User: A leucine on a helix of my target, a bacterial isochorismatase family protein, sits where the first and second helices of a minibinder come to rest.

The target is: MAKIPEHSALLVIDIQNDTESDAIPVMEGGTCLLNAPKVIQQFRKLQVPVIQIRELHRADHSDFGRELDGVEKVHCLEGTPAEEFHPSTAPIEGEYIITKRRYSAFFATDLDLLLRCLGIKRLYLIGGMTDICVRFTAVDAHQHNYHFHVVSDAVVGTSRQAHDMALLNMEYLQTGANITTEDVLALTR

The starting binder is: MSEWRRLWQIVSRAVKAGVNAATFSTLFDEARRRYEARGGSADDFVDNFTEEDLRRLIEEARRALRQ

Here is the predicted structure of the unmutated complex.
């Protein structure tokens, strides 16, 4: 049974309660919502830090920047249901919450400061979208000298093709970056 | 409603009914395997998941926690 590397943390990226919005395209047939709770429960059991990432925009739309130049519409507004974490993966006491206003969880946030203070060296990524927030976060993690893994069946992309290409891109950056929920469930302390 | 949004609602309803999310997901996967073993397609399992199926899995999850 594989032992979880020391100085590991789980990043739970943008699993929020926005089931009534068509603002962001989402692939069919994904397993993220079934597997994310299992991954989170495993890391809680292993007593590995869980860091919850939430995308949130001001109600007056002041901080979207260039995000609305493409296919995405207004989303994740303060004061709407989209602000809330999905109940299946919601934070518990002792877990950290980082709010971001762009795609990468590192961009204009205190995530890197938190990780350094906790002595973290390796990140496990779940959530969505594989090809956007997850991939951009993985790229930043790599450039900031973190090891990373993406749990390939606990992330969900904007399309199947974009999801698959993003996973290949992350594997390009680090051999063995792609792992599965089964791999996570097999980890021991 | 798309498949992933339907699944989103199924899991949310189970958790709001007081069921552990990881436990429910495990039982949901077991139900899918049984459906496939009877000749069902993985592609339509979520689409054919009924209110009665949901109530049954919630009760099964509650029973598992009590043991």

What surrounds that leucine?

Reply: Target Leu34 meets binder Leu7 on helix 1 and binder Ser25 and Phe28 on helix 2. Nearby, the target offers hydrophobic Leu33, positive Lys38, a loop carrying acidic Asp22 and Glu28, and another carrying His86, Pro87 and Ser88. Every structure here, and every gain, loss or lack of change, is computed rather than measured.

User: The first step is L7R, replacing a leucine that rests against target Leu34. What happens?

Reply: It is expected to reduce affinity sharply. The model finds no reliable placement for the binder, probably because a long, charged side chain suits this hydrophobic spot poorly.

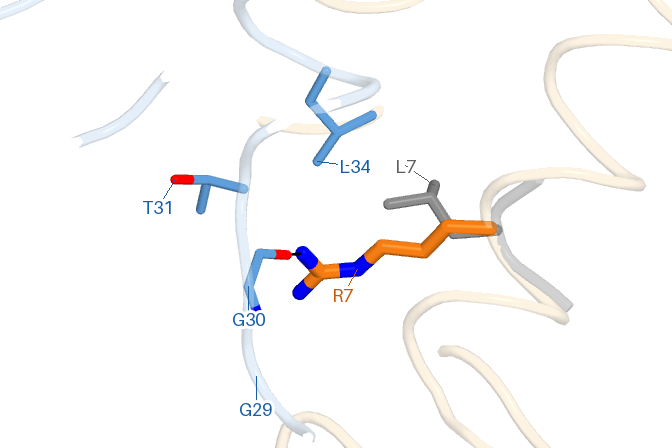
L7R near target Gly29, Gly30, Thr31 and Leu34, with the old side chain gray, the new one orange and target residues blue. The close-ups each come from a single predicted structure, whose polar contacts are dashed; the text follows the consensus of the predictions, so the two can differ.

User: What about K16A with F28D? Binder Lys16 grazes target Pro87, and Phe28 leans on target Leu34.

Reply: This variant is far less likely to bind, by the model, and its pose is uncertain. A carboxylate facing leucine is the likelier culprit, though the mutations are not separated.

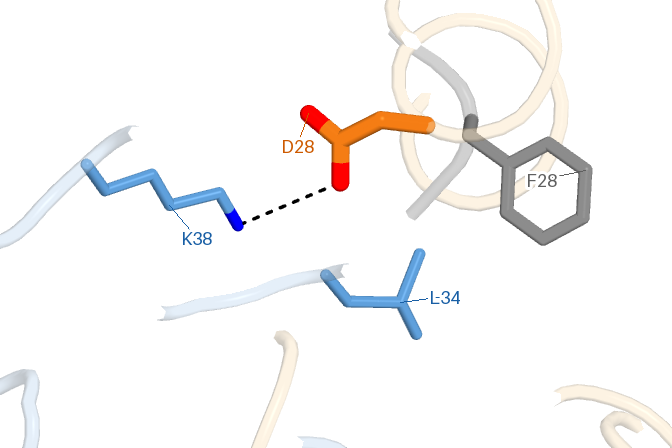
F28D beside target Leu34 and Lys38.

User: On helix 1, Glu3 hydrogen bonds to the target's Gly29 backbone near acidic Glu28, while Arg5 bonds to the target's Ser21 backbone and pairs with its Asp22. How do E3K and R5N fare?

Reply: Together they are predicted to impair binding. Lys3 only brushes target Glu28, and Asn5 hardly reaches target Asp18 and Ser21. The lost bonds may outweigh any relief of charge repulsion.

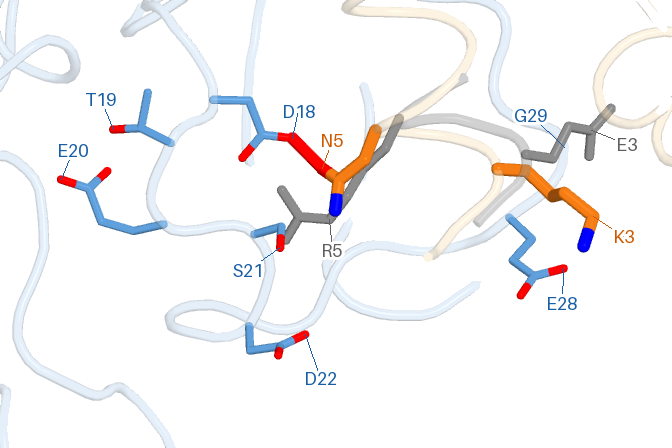
E3K and R5N with target Ser21, Asp22, Glu28 and Gly29.

User: Binder Ser2, at the start of helix 1, has no lasting target contact. What does S2K do?

Reply: It is expected to enhance affinity, giving a new best design so far. Lys2 lightly touches target Asp22 and Glu28, suggesting loose electrostatic attraction. Binder Trp4 gains a backbone hydrogen bond to target Glu28, although binder Trp8 loses a bond to target His86.

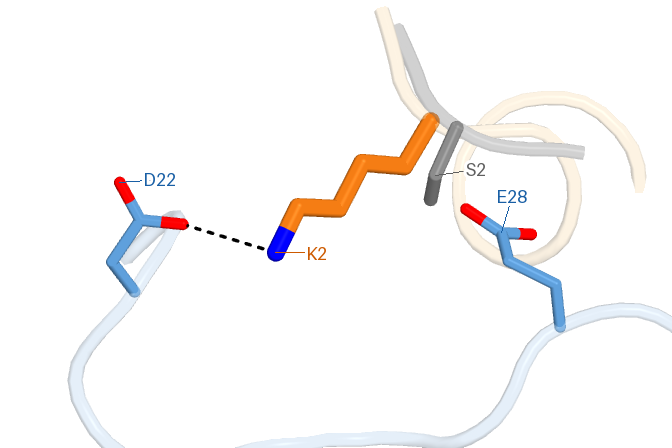
S2K near target Asp22 and Glu28.

User: With Lys2 kept, what about L7F and V11F on helix 1? Leu7 contacts target Leu34, and Val11 contacts target Leu33 and His86.

Reply: The pair is far inferior by the score. No dependable pose emerges, perhaps because two added rings overcrowd this face of the helix.

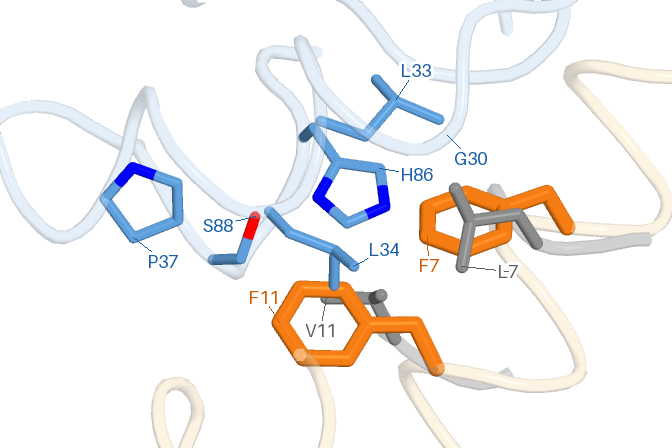
L7F and V11F among target Leu33, Leu34 and His86.

User: And W8M with A22W? Trp8 on helix 1 lies against target Ile15, Asp18, Leu33 and His86, and Ala22 on helix 2 against target Lys38 and Gln41.

Reply: The modelled interaction gets weaker. Met8 meets target Asn17, Leu33 and His86, and Trp22 adds target Leu185, but binder Leu7 leaves target Leu34. The bulk at position 22 may shift the binder, though either mutation could contribute.

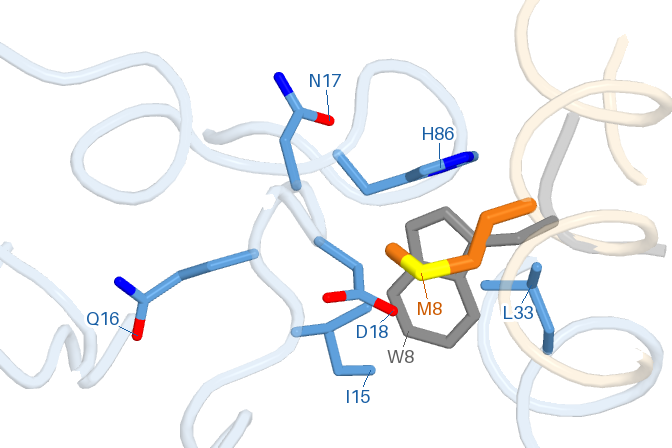
W8M with target Ile15, Asn17, Asp18, Leu33 and His86.

User: Binder Lys2 only skims target Asp22 and Glu28. What follows from K2Y?

Reply: It is predicted to impair binding. Tyr2 hydrogen bonds to the backbone of target Gly29 and Gly30, but binder Glu3 and Trp4 lose their backbone bonds to target Glu28. The new contacts apparently cannot replace those bonds and the positive charge.

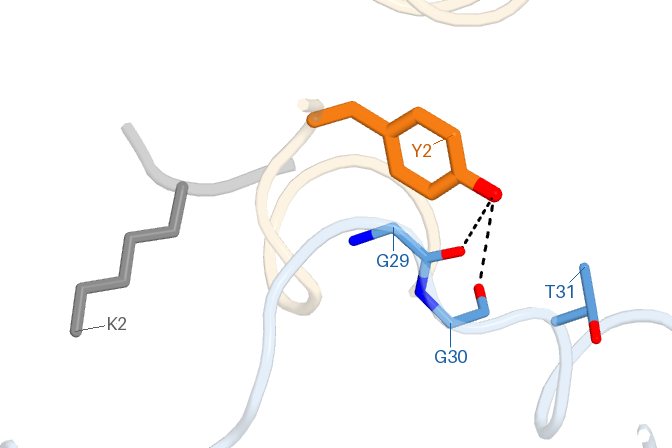
K2Y near target Gly29, Gly30 and Thr31, with the old binder laid onto the new pose.

User: On helix 2, Phe28 covers target Leu34 and Arg32 just reaches it. How do F28V and R32A compare?

Reply: That design is less likely to bind, by the model. Val28 still touches target Leu34, while Ala32 makes no steady contact. Smaller side chains plausibly shield the leucine less well.

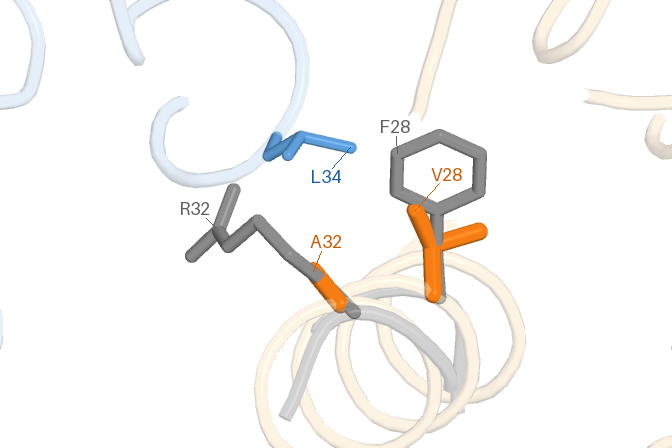
F28V and R32A around target Leu34.

User: What if L7A shortens the binder's Leu7, which sits against target Leu34?

Reply: The modelled interaction gets much weaker. Ala7 has no stable target contact, and binder Val11 loses target His86. Together with L7R, this suggests the position needs both hydrophobicity and reach.

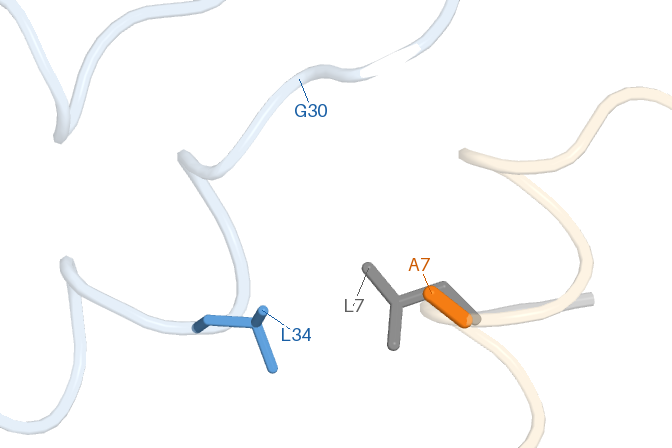
L7A beside target Gly30 and Leu34.

User: And K2T, replacing the binder lysine that hovers by target Asp22 and Glu28?

Reply: It is inferior by the score. Thr2 finds no lasting partner, and the backbone bonds to target Glu28 disappear again. That fits a preference for positive charge near this acidic loop.

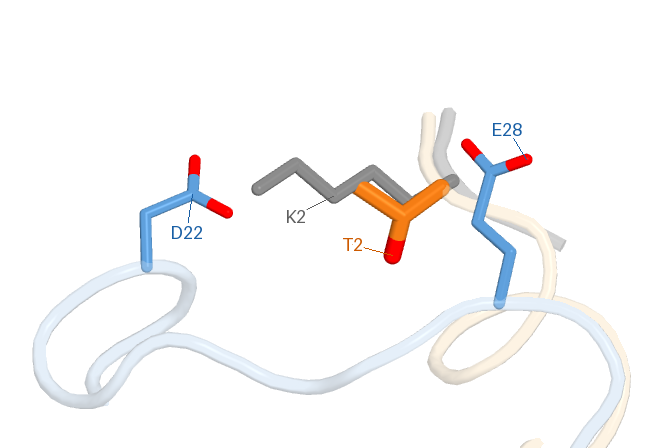
K2T near target Asp22 and Glu28.

User: Asp29 on helix 2 forms a salt bridge with target Lys38. What does D29S do?

Reply: It is expected to reduce affinity. Ser29 merely grazes target Leu34 and Lys38, so the missing charge pair is the likely cause.

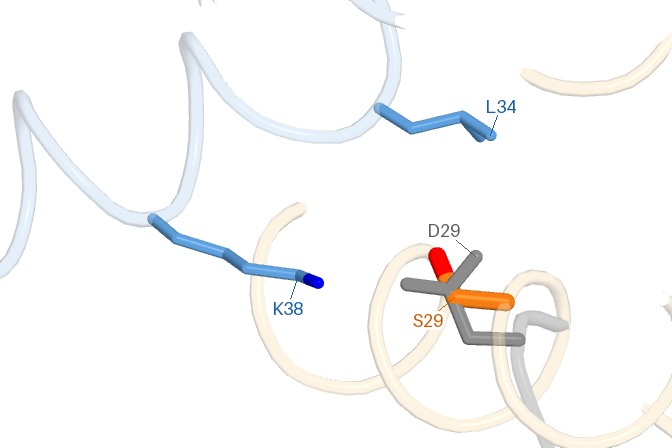
D29S with target Leu34 and Lys38.

User: Binder Ser12 rests on target Pro87, and binder Ala22 on target Lys38 and Gln41. What about S12R with A22K?

Reply: Binding is predicted to be severely impaired, and no trustworthy pose remains. Lys22 might repel target Lys38, or either long side chain might lack room.

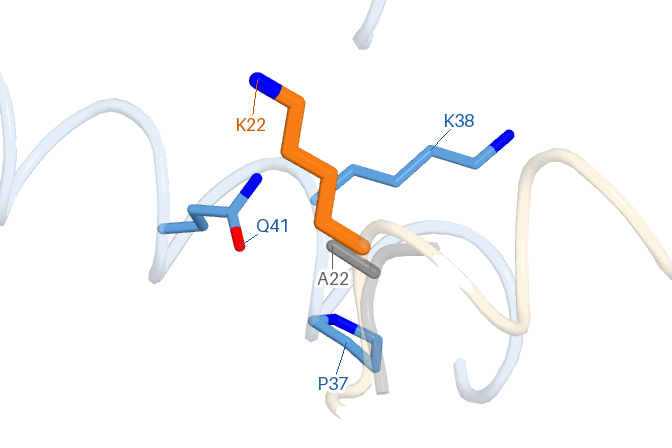
A22K near target Pro37, Lys38 and Gln41, with the variant laid onto the earlier design's pose.

User: The next step combines R5K and V15K on helix 1. Arg5 now brushes target Asp18, Glu20, Ser21 and Asp22, while Val15 nestles against target Pro87 and Ser88. What happens?

Reply: The variant is much less likely to bind, by the model. Lys5 touches target Ser21 and Lys15 keeps valine's partners, so the contacts explain little. Partly burying a charge at position 15 is one possible cost.

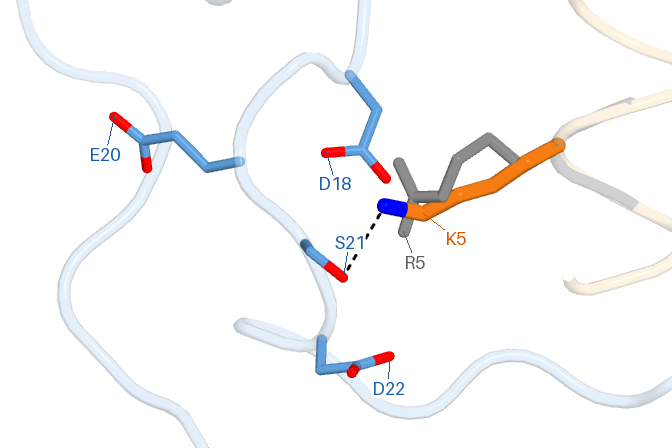
R5K beside target Asp18, Glu20, Ser21 and Asp22.

User: Ser25 on helix 2 touches target Leu34 and hydrogen bonds to its backbone. How does S25L fare?

Reply: It is expected to reduce affinity greatly. Leu25 contacts target Leu34 and Pro37, but the hydrogen bond is gone. This spot seems to favor a small hydroxyl over extra hydrophobic bulk.

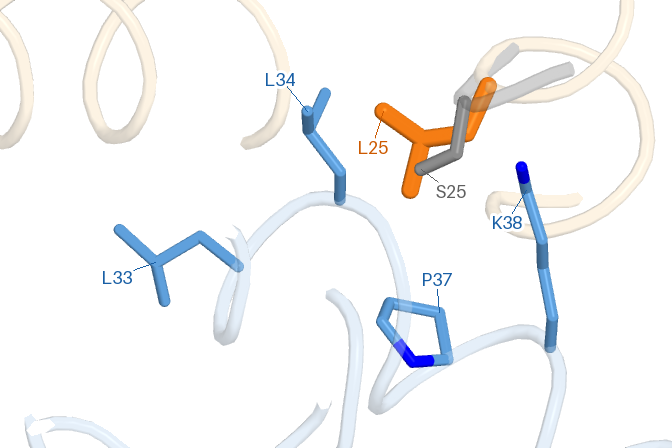
S25L among target Leu33, Leu34, Pro37 and Lys38.

User: What about W8M with V11L? Binder Trp8 and Val11 both contact target Leu33 and His86, and the tryptophan also meets target Ile15 and Asp18.

Reply: The pair is predicted to improve binding and joins Lys2 in the best design so far. Met8 lies against target Asn17, Asp18, Leu33 and His86, and Leu11 against target Leu33. Binder Trp4 gains target Cys32, Leu33 and Val156. Shrinking one side chain while enlarging its neighbor may give a closer fit, but neither mutation can be credited alone.

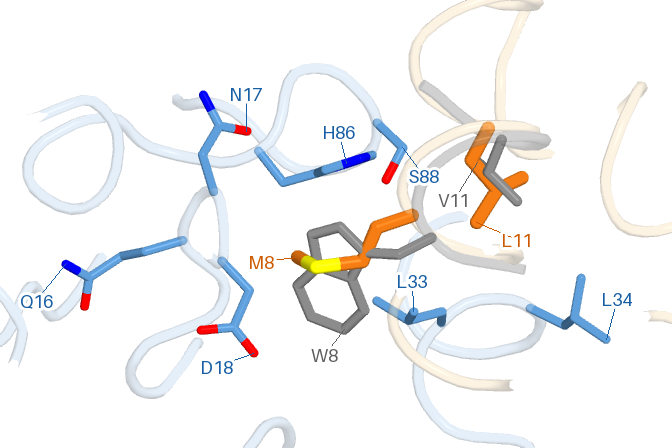
W8M and V11L with target Asn17, Asp18, Leu33 and His86.

User: From that design, D29E lengthens the binder acid paired with target Lys38. What changes?

Reply: Predicted affinity is about the same, so Asp29 stays. Glu29 keeps the salt bridge and adds contact with target Leu34, suggesting that charge matters more than length.

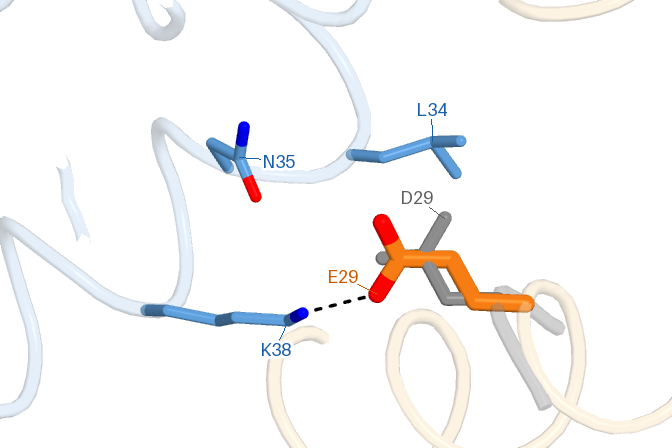
D29E near target Leu34, Asn35 and Lys38.

User: Binder Arg5 forms a salt bridge with target Asp22 in this design. What does R5K do alone?

Reply: The modelled interaction hardly changes, and Arg5 is retained. Lys5 makes the same bridge, so either positive residue seems to serve. This casts suspicion on V15K in the earlier pair, although the surrounding design differs.

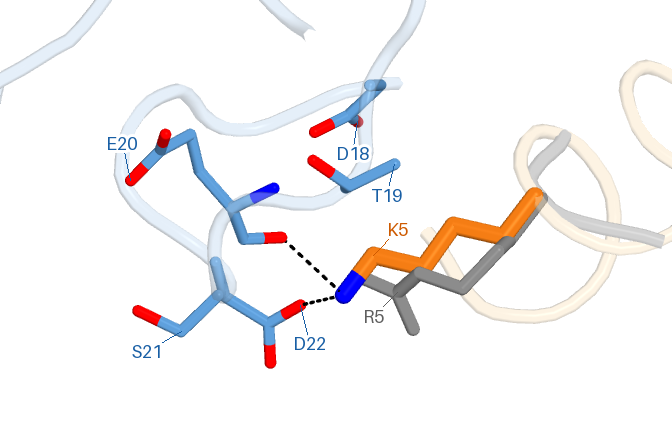
R5K alongside target Asp18 through Asp22.

User: And K2S with T26D? Binder Lys2 now grazes target Glu28, and Thr26 on helix 2 grazes target Lys38.

Reply: The result is roughly level by the score, and neither mutation is kept. Ser2 has no steady contact, while Asp26 forms a salt bridge with target Lys38. A gain there may offset the loss of the binder's lysine, but the effects are not isolated.

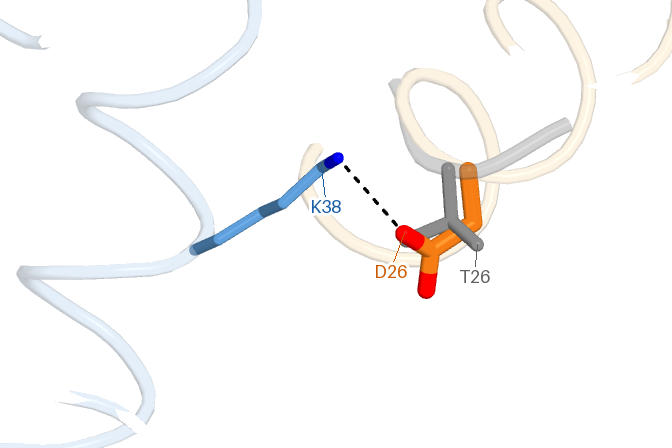
T26D beside target Lys38.

User: Which design is best overall?

Reply: The one carrying S2K, W8M and V11L. It is far superior to the start by the score, and its interface is predicted with confidence.

Its sequence is: MKEWRRLMQILSRAVKAGVNAATFSTLFDEARRRYEARGGSADDFVDNFTEEDLRRLIEEARRALRQ

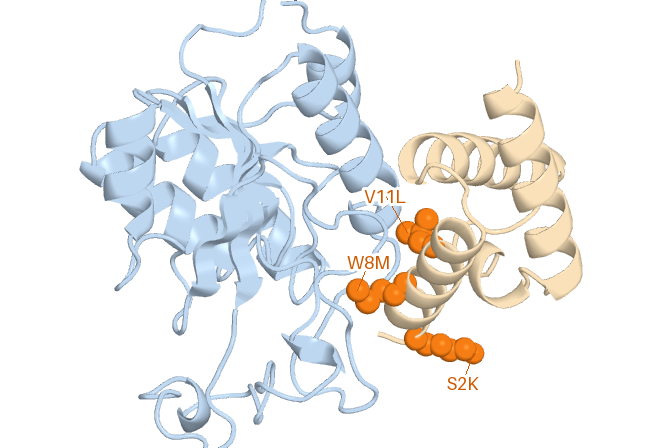
The whole final complex, with the target pale blue, the binder pale orange and side chains that differ from the start as orange spheres.

User: What does this target want from a binder?

Reply: The predictions favor a fitted hydrophobic core: binder Trp4, Met8 and Leu11 around target Leu33, Phe28 over target Leu34, and Val15 against target Pro87 and Ser88. They also favor leucine at binder position 7, although it shows no steady target contact in the final complex.

Around that core, they favor binder Ser25 bonding to the target's Leu34 backbone, an acid at position 29 for target Lys38, and positive residues at positions 2 and 5 near target Glu28 and Asp22.

They disfavor arginine or alanine at binder position 7, leucine at 25 and loss of the acid at 29. On the weaker evidence of paired mutations, they also argue against phenylalanines at both 7 and 11, lysine at 15, bulky residues at 22, and small or acidic residues at 28.